# A nanobody against the RuvABC helicase subunit

The target is the ATP-dependent DNA helicase subunit of the bacterial Holliday junction resolvasome RuvABC.

Target sequence: MNPPTPSAANADFATTEAIAAITRITNGNFRLTTRLVDQIERVLEINQLSTVTKEVVEAARENLVIGIM

Starting nanobody, numbered sequentially along the chain: QVQLVESGGGLVQPGGRLRLSCAASGFTLPVLNMQWYRQSPGTERELVAAIITIIGQTDYGDSVKGRFTISRDNAKTTVYLEMNSLKPEDTATYYCSARLNGVNYWGRGTQVTVSS

This is the structural model for those sequences.
Amino acid sequence: MNPPTPSAANADFATTEAIAAITRITNGNFRLTTRLVDQIERVLEINQLSTVTKEVVEAARENLVIGIM
Amino acid sequence: QVQLVESGGGLVQPGGRLRLSCAASGFTLPVLNMQWYRQSPGTERELVAAIITIIGQTDYGDSVKGRFTISRDNAKTTVYLEMNSLKPEDTATYYCSARLNGVNYWGRGTQVTVSS
Repeated sequence: MNPPTPSAANADFATTEAIAAITRITNGNFRLTTRLVDQIERVLEINQLSTVTKEVVEAARENLVIGIM
Repeated sequence: QVQLVESGGGLVQPGGRLRLSCAASGFTLPVLNMQWYRQSPGTERELVAAIITIIGQTDYGDSVKGRFTISRDNAKTTVYLEMNSLKPEDTATYYCSARLNGVNYWGRGTQVTVSS
């Protein structure tokens, strides 16, 4: 009968898992972070999402790889 | 409706300090990339500092590295520029910018004048 326990997700714009994923992918490289964030914003807009999840980050990363090709 | 409003500029002596603020409003998506630029008359606008809001990662122009600090509030709608050890060469109009979906949005700017 009790509501589900809230997840440990970050309350702002991004989940904890998403922030960790961005950090791993970019490894402190600001130019790469900027490019990844541009793609994150596009994924959010196209899919009408408002939260940066790990899945959004991974989709954004794939767009960077495909765009290079 | 999209608005970026800078404040905190003014006249200060060399070696002084100022803190600029930029309040962002009217955006329908999270703004993940915010910057400060500056421009003196007769020059091109130059990047001063940038922040990726969700992770707090920062970058600085070479001429201000070590003297200026960009930061954000907890709600990530306001960005600050703390300017220390100011020099006459820092005299400029300072502009807040937000990058969203590859487009830069600009504030009106705030004047910083460093003069003895």

The structures and binding effects described here, however plausible, are computed predictions and have not been measured.

## The CDR loops at target D38 and F30

The first variant changes the binder's I to V at position 51 and R to Y at position 99, and it is predicted to bind worse than its parent, the starting design. In CDR3, R99 forms a salt bridge with target D38, whereas tyrosine only packs against it. In CDR2, I51 merely grazes target F30, and valine has no steady contact. The lost charge pair is the likelier cause, though the edits are not separated.

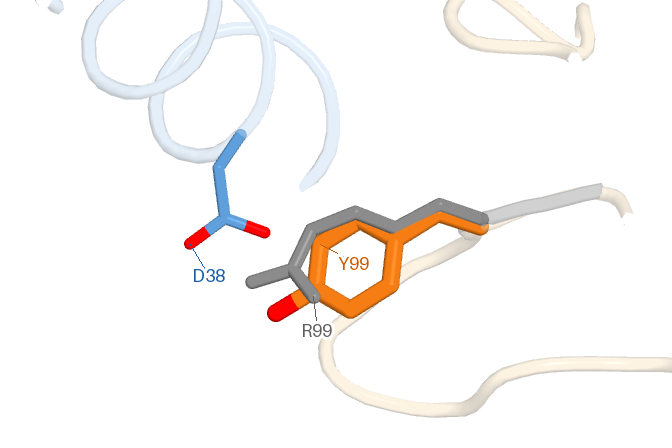
R to Y at position 99 beside target D38, with the old side chain in gray, the new one in orange and target residues in blue. Throughout, dashed lines are the polar contacts of just the one model drawn; the text goes by what most predictions agree on, which may be fewer bonds.

Changing L to I at position 32 and D to P at position 59 gives a far poorer predicted binder. The parent's L32, in CDR1, rests on target V37 and E41, and its D59, in CDR2, on target F30. The variant has no reliable pose. Earlier side-chain branching or proline's backbone constraint could be responsible.

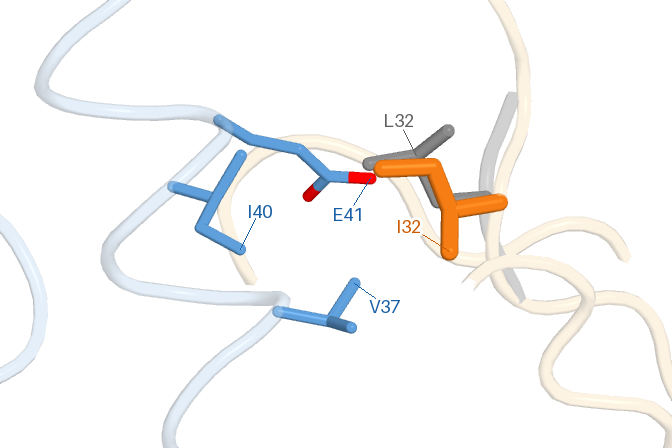
L to I at position 32, laid onto the parent's pose, with target V37, I40 and E41.

With I to L at position 54, D to G at position 59 and G to D at position 102, the predicted effect is strongly negative. Again the binder cannot be placed with confidence. The edits reshape I54, which packs against target A14 and I22, remove the side chain lying on target F30, and add an acid near target D38. Any of these might hurt.

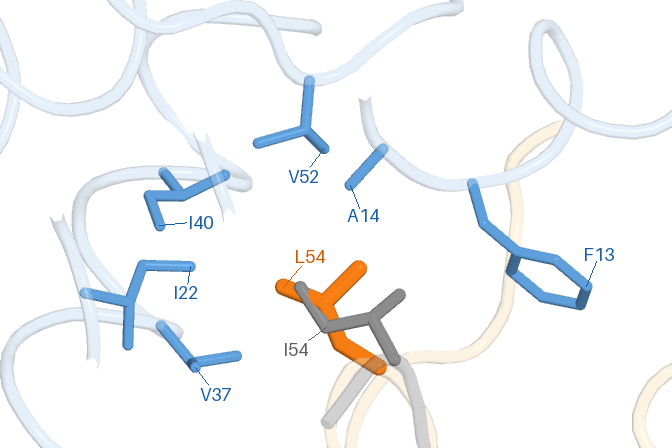
I to L at position 54, with target F13, A14, I22, V37, I40 and V52.

R to S at position 99, on its own, is predicted to bind worse. Serine loses the salt bridge to target D38 and only brushes target E41. Since neither a small polar residue nor the earlier aromatic one preserves the bridge, I infer that arginine's charge and reach are what count.

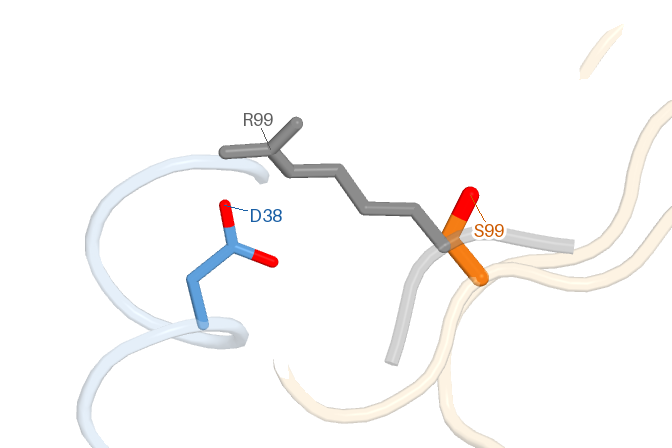
R to S at position 99, with target D38.

A far poorer predicted binder results from A to L at position 50 with I to V at position 52. Both parent residues sit against target F30, and I52 also touches target T33. Enlarging one while shortening the other may spoil a close fit, but there is no trustworthy pose to check.

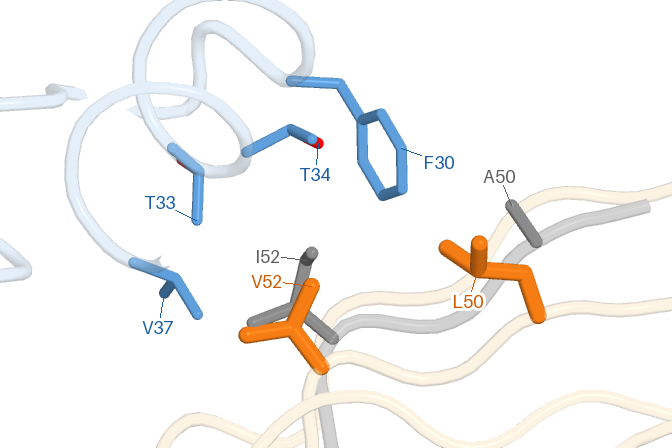
I to V at position 52 and A to L at position 50, with target F30, T33, T34 and V37.

## CDR1 and CDR2, from target L44 to F13

L to I at position 29 with L to Q at position 100 makes a better predicted binder, which becomes the parent. Binder L29 lies against target E45, while isoleucine packs on target E41 and L44, gaining a hydrophobic partner. Binder Q100 keeps the contact with E41 and may be more comfortable than leucine beside an acid. Binder P30 also picks up target S50, and framework T77 picks up target F13. Either edit could carry the gain.

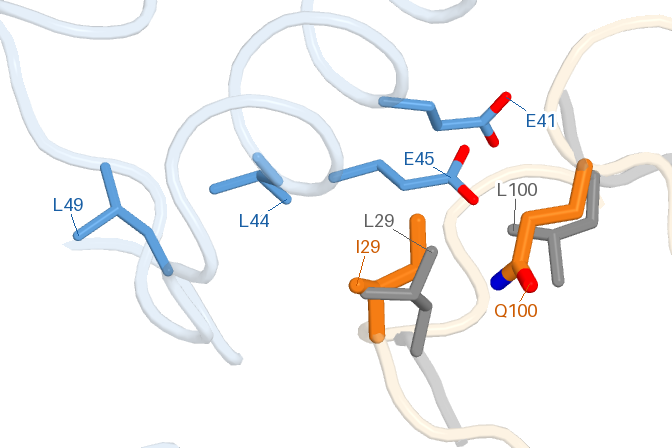
L to I at position 29 and L to Q at position 100, with target E41, L44, E45 and L49.

For I to R at position 54, the predicted effect is large and negative. Isoleucine nestles against target A14 and I22, and arginine leaves both for target F13 and I19. These surroundings are nonpolar and the new charge forms no salt bridge, so the site probably needs a compact hydrophobic residue.

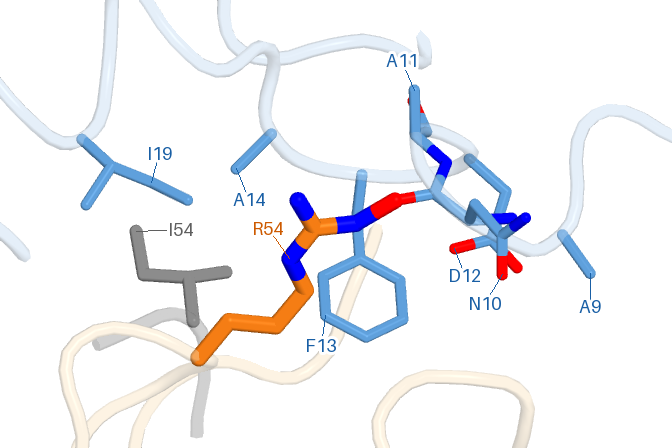
I to R at position 54, with nearby target residues including F13, A14 and I19.

The variant with I to Y at position 29 and I to L at position 55 is predicted to bind worse. Tyrosine gives up target E41 and spreads across target L44, E45, Q48 and L49, while binder Q100 also loses E41. At position 55, in CDR2, leucine packs on target I22 just as isoleucine does. That makes the ring the likelier culprit, despite its broader footprint.

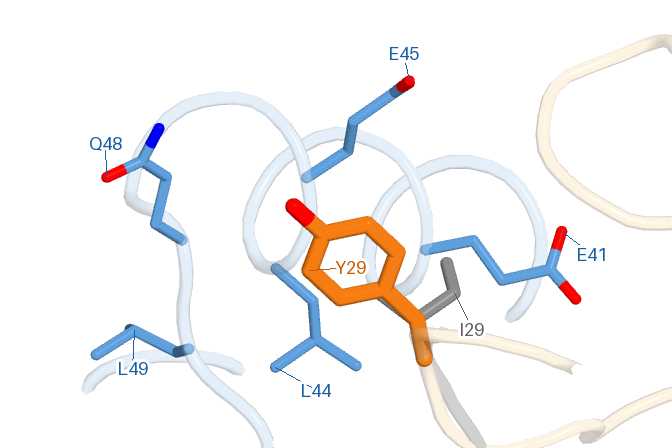
I to Y at position 29, with target E41, L44, E45, Q48 and L49.

Reverting I to L at position 29, together with R to S at position 99, has a negative predicted effect. Leucine leaves target E41 and L44 for E45, and the salt bridge to target D38 disappears. Serine was already unfavorable alone, so this says little about position 29.

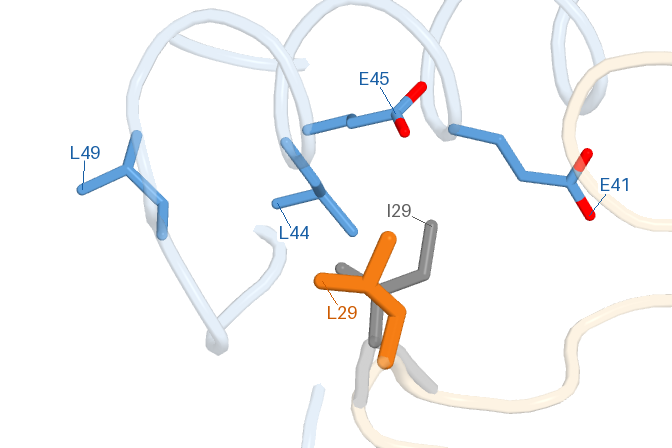
I to L at position 29, with target E41, L44, E45 and L49.

P to R at position 30 combined with I to T at position 54 is predicted to bind much worse. Binder P30 touches target F13, L44 and S50, of which arginine retains only F13. Threonine contacts target F13 and A14 but lets go of I22. Both edits put polar groups on largely nonpolar surface, and both may contribute.

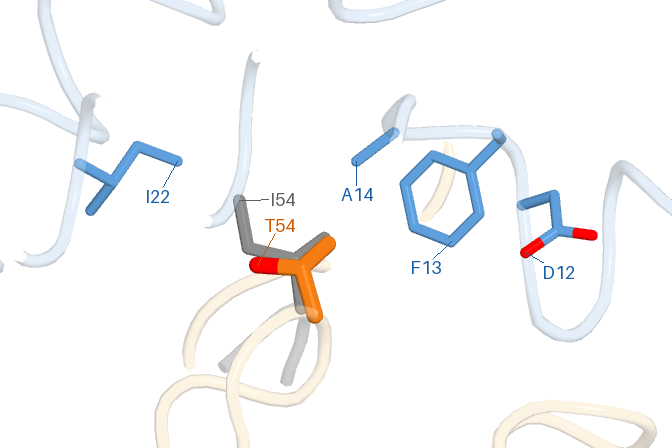
I to T at position 54, with target D12, F13, A14 and I22.

## CDR3 on the target helix at E41 to E45

N to L at position 101 yields a better predicted binder and is carried forward. Asparagine hydrogen-bonds to target E45 and to the backbone of target R42. Leucine gives up those bonds, keeps the main-chain hydrogen bond to target E41, and packs across E41, R42 and E45. These charged residues have aliphatic stems, and covering them is plausibly worth more than hydrogen bonds that compete with water.

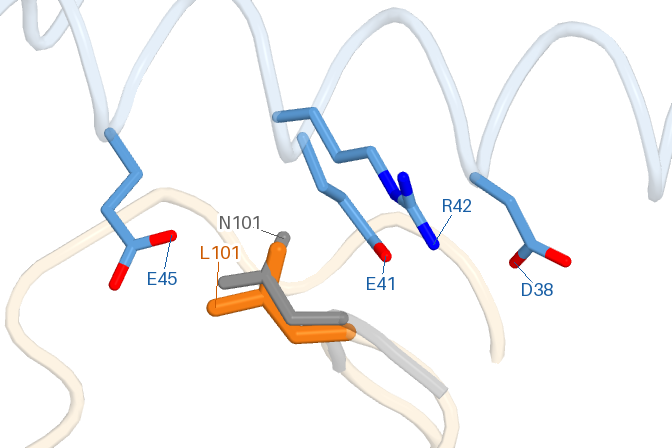
N to L at position 101, with target D38, E41, R42 and E45.

When T to W at position 58 accompanies L to H at position 101, the predicted effect is strongly negative. Histidine restores a hydrogen bond to target E45 but loses the packing on target R42. In CDR2, tryptophan only skims target N2 and F30, adding bulk with little contact. The result is consistent with a preference for leucine at 101, but the tryptophan could equally be at fault.

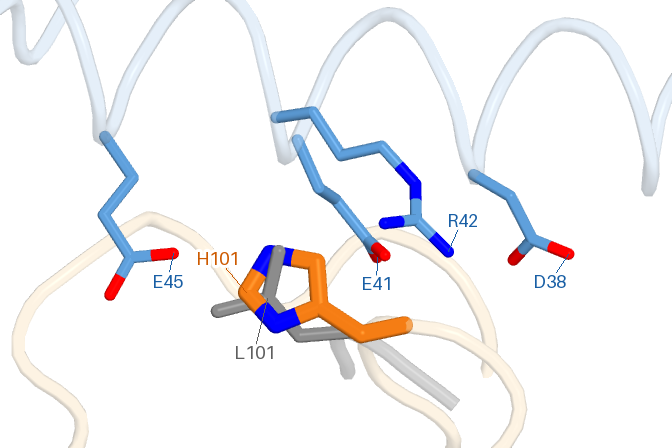
L to H at position 101, with target D38, E41, R42 and E45.

## CDR2 and the target loop before F30

Three edits, T to L at position 53, Q to I at position 57 and V to R at position 103, give a better predicted binder that takes over as parent. Binder Q57 hydrogen-bonds to target T33 and the backbone of target G28. Isoleucine forgoes these bonds and packs on target G28, N29 and F30. Nearby, binder I54 gains target V52, I55 trades target I19 for T33, and framework N74 reaches target F13.

Position 53 only grazes F13 before and after, and position 103 has no steady contact. Nonpolar packing at 57 is therefore the most visible explanation, though no edit is isolated.

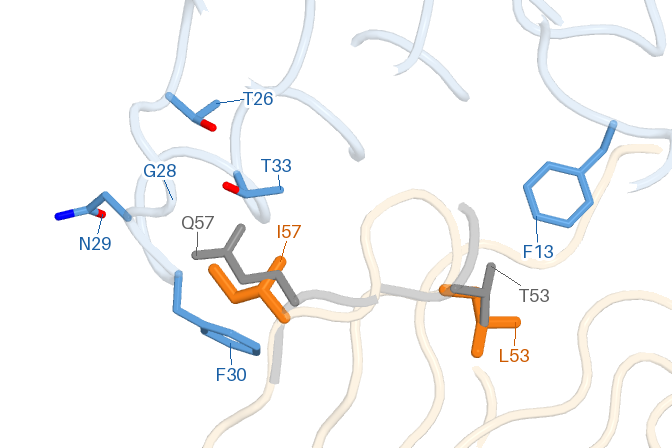
Q to I at position 57 and T to L at position 53, with target F13, T26, G28, N29, F30 and T33.

T to Y at position 58 plus D to I at position 59 is predicted to bind far worse. Position 58 still scarcely meets target F30, and position 59 still packs on it. Apart from binder N74 losing target F13, little changes, and the contacts do not explain so large a drop.

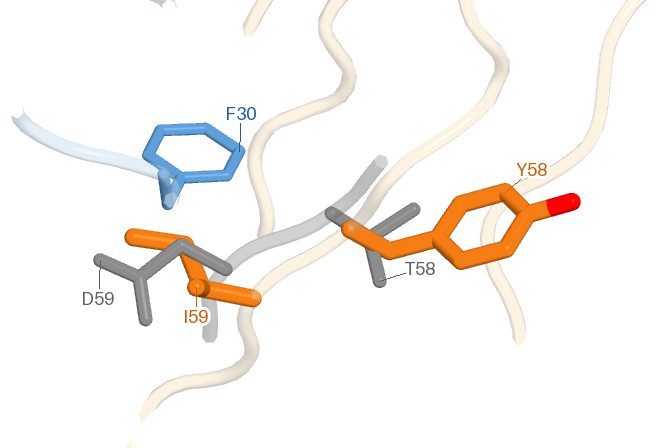
D to I at position 59 and T to Y at position 58, with target F30.

L to P at position 53 is a poorer predicted binder. Both residues make only glancing contact with target F13, while the framework contact to F13 passes from N74 to R72. Proline restricts the backbone and removes an amide hydrogen, so I suspect it alters the loop that presents binder I52 and I54.

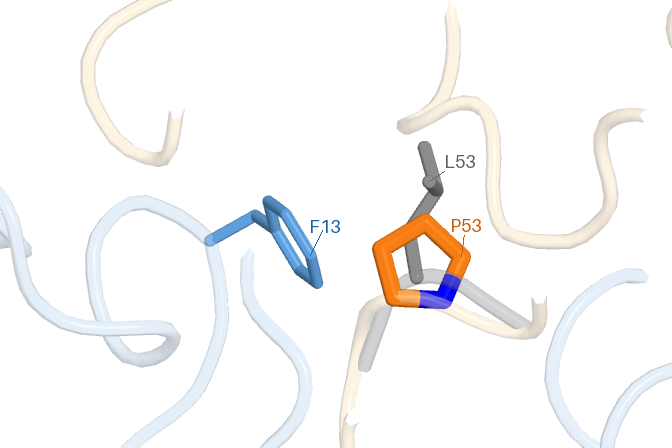
L to P at position 53, with target F13.

## CDR1 and CDR2 around target V37 and F13

I to K at position 29, I to W at position 52 and Q to R at position 100 together have a strongly negative predicted effect. Binder I29 and, more faintly, Q100 touch target E41, so positive charges might seem attractive. However, I52 fits against target F30, T33 and T34, where tryptophan may be too large. With no dependable pose, the cause stays open.

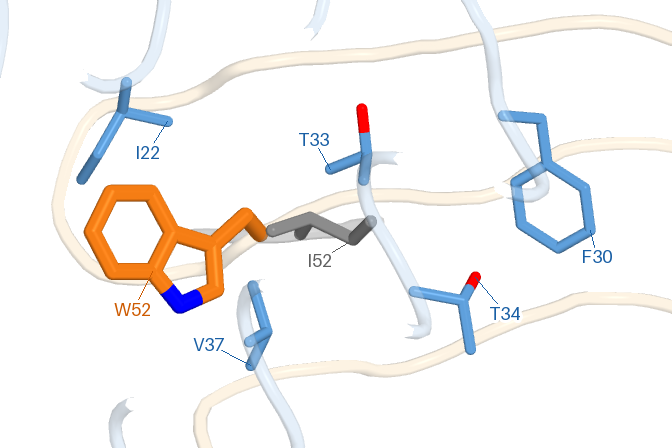
I to W at position 52, with target I22, F30, T33, T34 and V37.

The variant carrying I to T at position 29, L to I at position 32 and I to L at position 54 is predicted to bind much worse. Threonine loses steady contact with target E41. Binder I32 keeps target F13 and V37, but L54 loses target V52. The pose shifts, and binder P30, I55 and N74 also shed contacts. Even swaps between isomers may disturb this surface, although the threonine shares the suspicion.

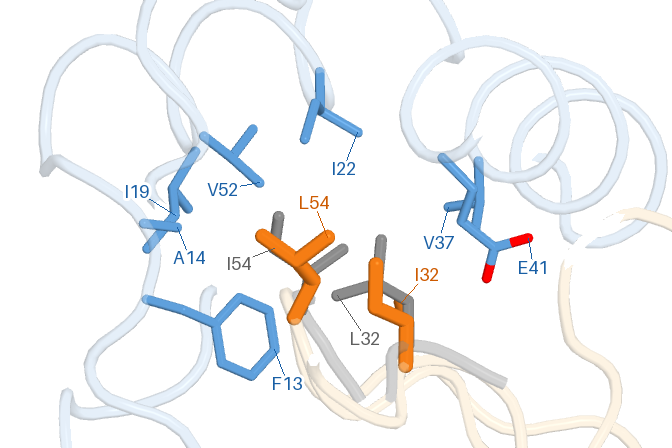
I to L at position 54 and L to I at position 32, with target residues including F13, I22, V37 and V52.

P to V at position 30 with T to L at position 58 makes a far poorer predicted binder. Valine holds target F13 but loses L44 and S50, even as binder I29 gains target L44 and E45. Leucine at 58 remains marginal to target F30. Proline may help shape CDR1, but every replacement of T58 also appears in a much poorer predicted binder, so the blame cannot be assigned.

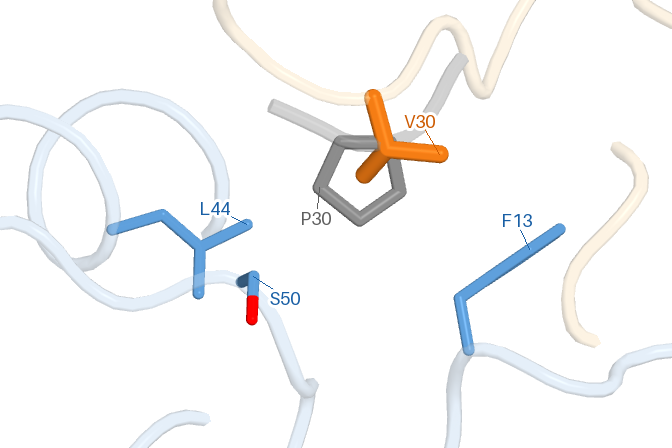
P to V at position 30, with target F13, L44 and S50.

I to V at position 54 leaves predicted binding about the same, and the parent stays. Valine keeps target F13 and I22 but loses A14 and V52, and binder L32 picks up V52. Valine shares isoleucine's nonpolar, beta-branched character, which may explain why it is tolerated.

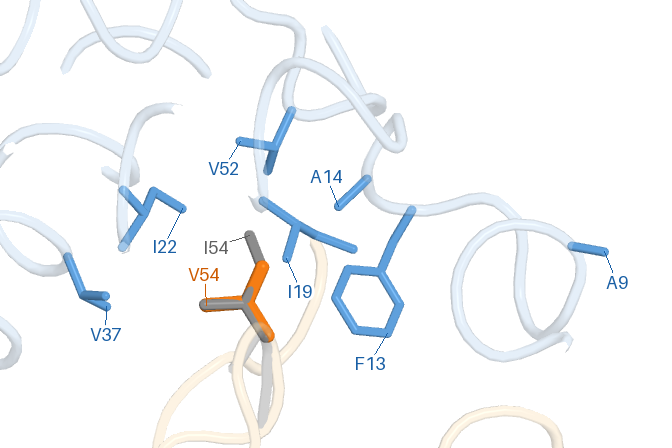
I to V at position 54, with target residues including F13, A14, I22 and V52.

## What this target wants from a binder

The best design carries I29, L53, I57, Q100, L101 and R103. It is predicted to bind far better than the start, and its interface is modelled with confidence.

Final sequence: QVQLVESGGGLVQPGGRLRLSCAASGFTIPVLNMQWYRQSPGTERELVAAIILIIGITDYGDSVKGRFTISRDNAKTTVYLEMNSLKPEDTATYYCSARQLGRNYWGRGTQVTVSS

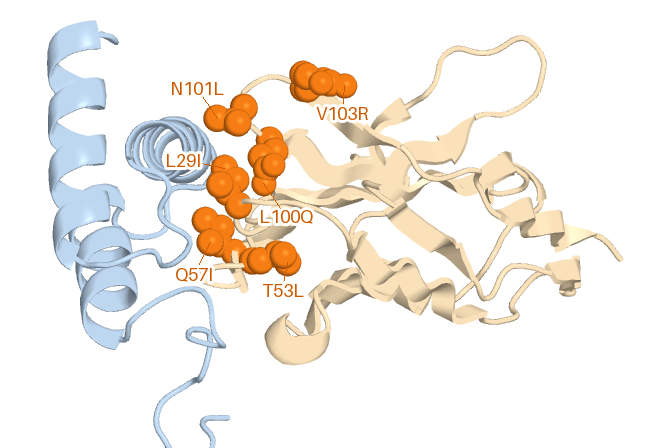
The whole final complex, with the target in pale blue, the binder in pale orange and side chains that differ from the start as orange spheres.

The predictions favor compact nonpolar side chains over most of the interface. Binder position 54 takes isoleucine or valine against target F13 and I22, with I55 alongside. Binder A50, I52 and I57 cover the area around target F30, while I29, P30 and L32 span target E41, L44, F13 and V37. Support for these latter positions comes from contacts and combined edits, so it is less certain.

In CDR3, the predictions favor arginine at 99 to pair with target D38, and leucine at 101 to lie across target E41, R42 and E45 while its backbone bonds to E41.

They argue against removing that salt bridge, putting arginine at 54 or placing proline at 53. More tentatively, they disfavor added bulk at 50, 52 or 58, leucine at 54, and replacement of P30, L32 or D59, all of which were tried only alongside other edits.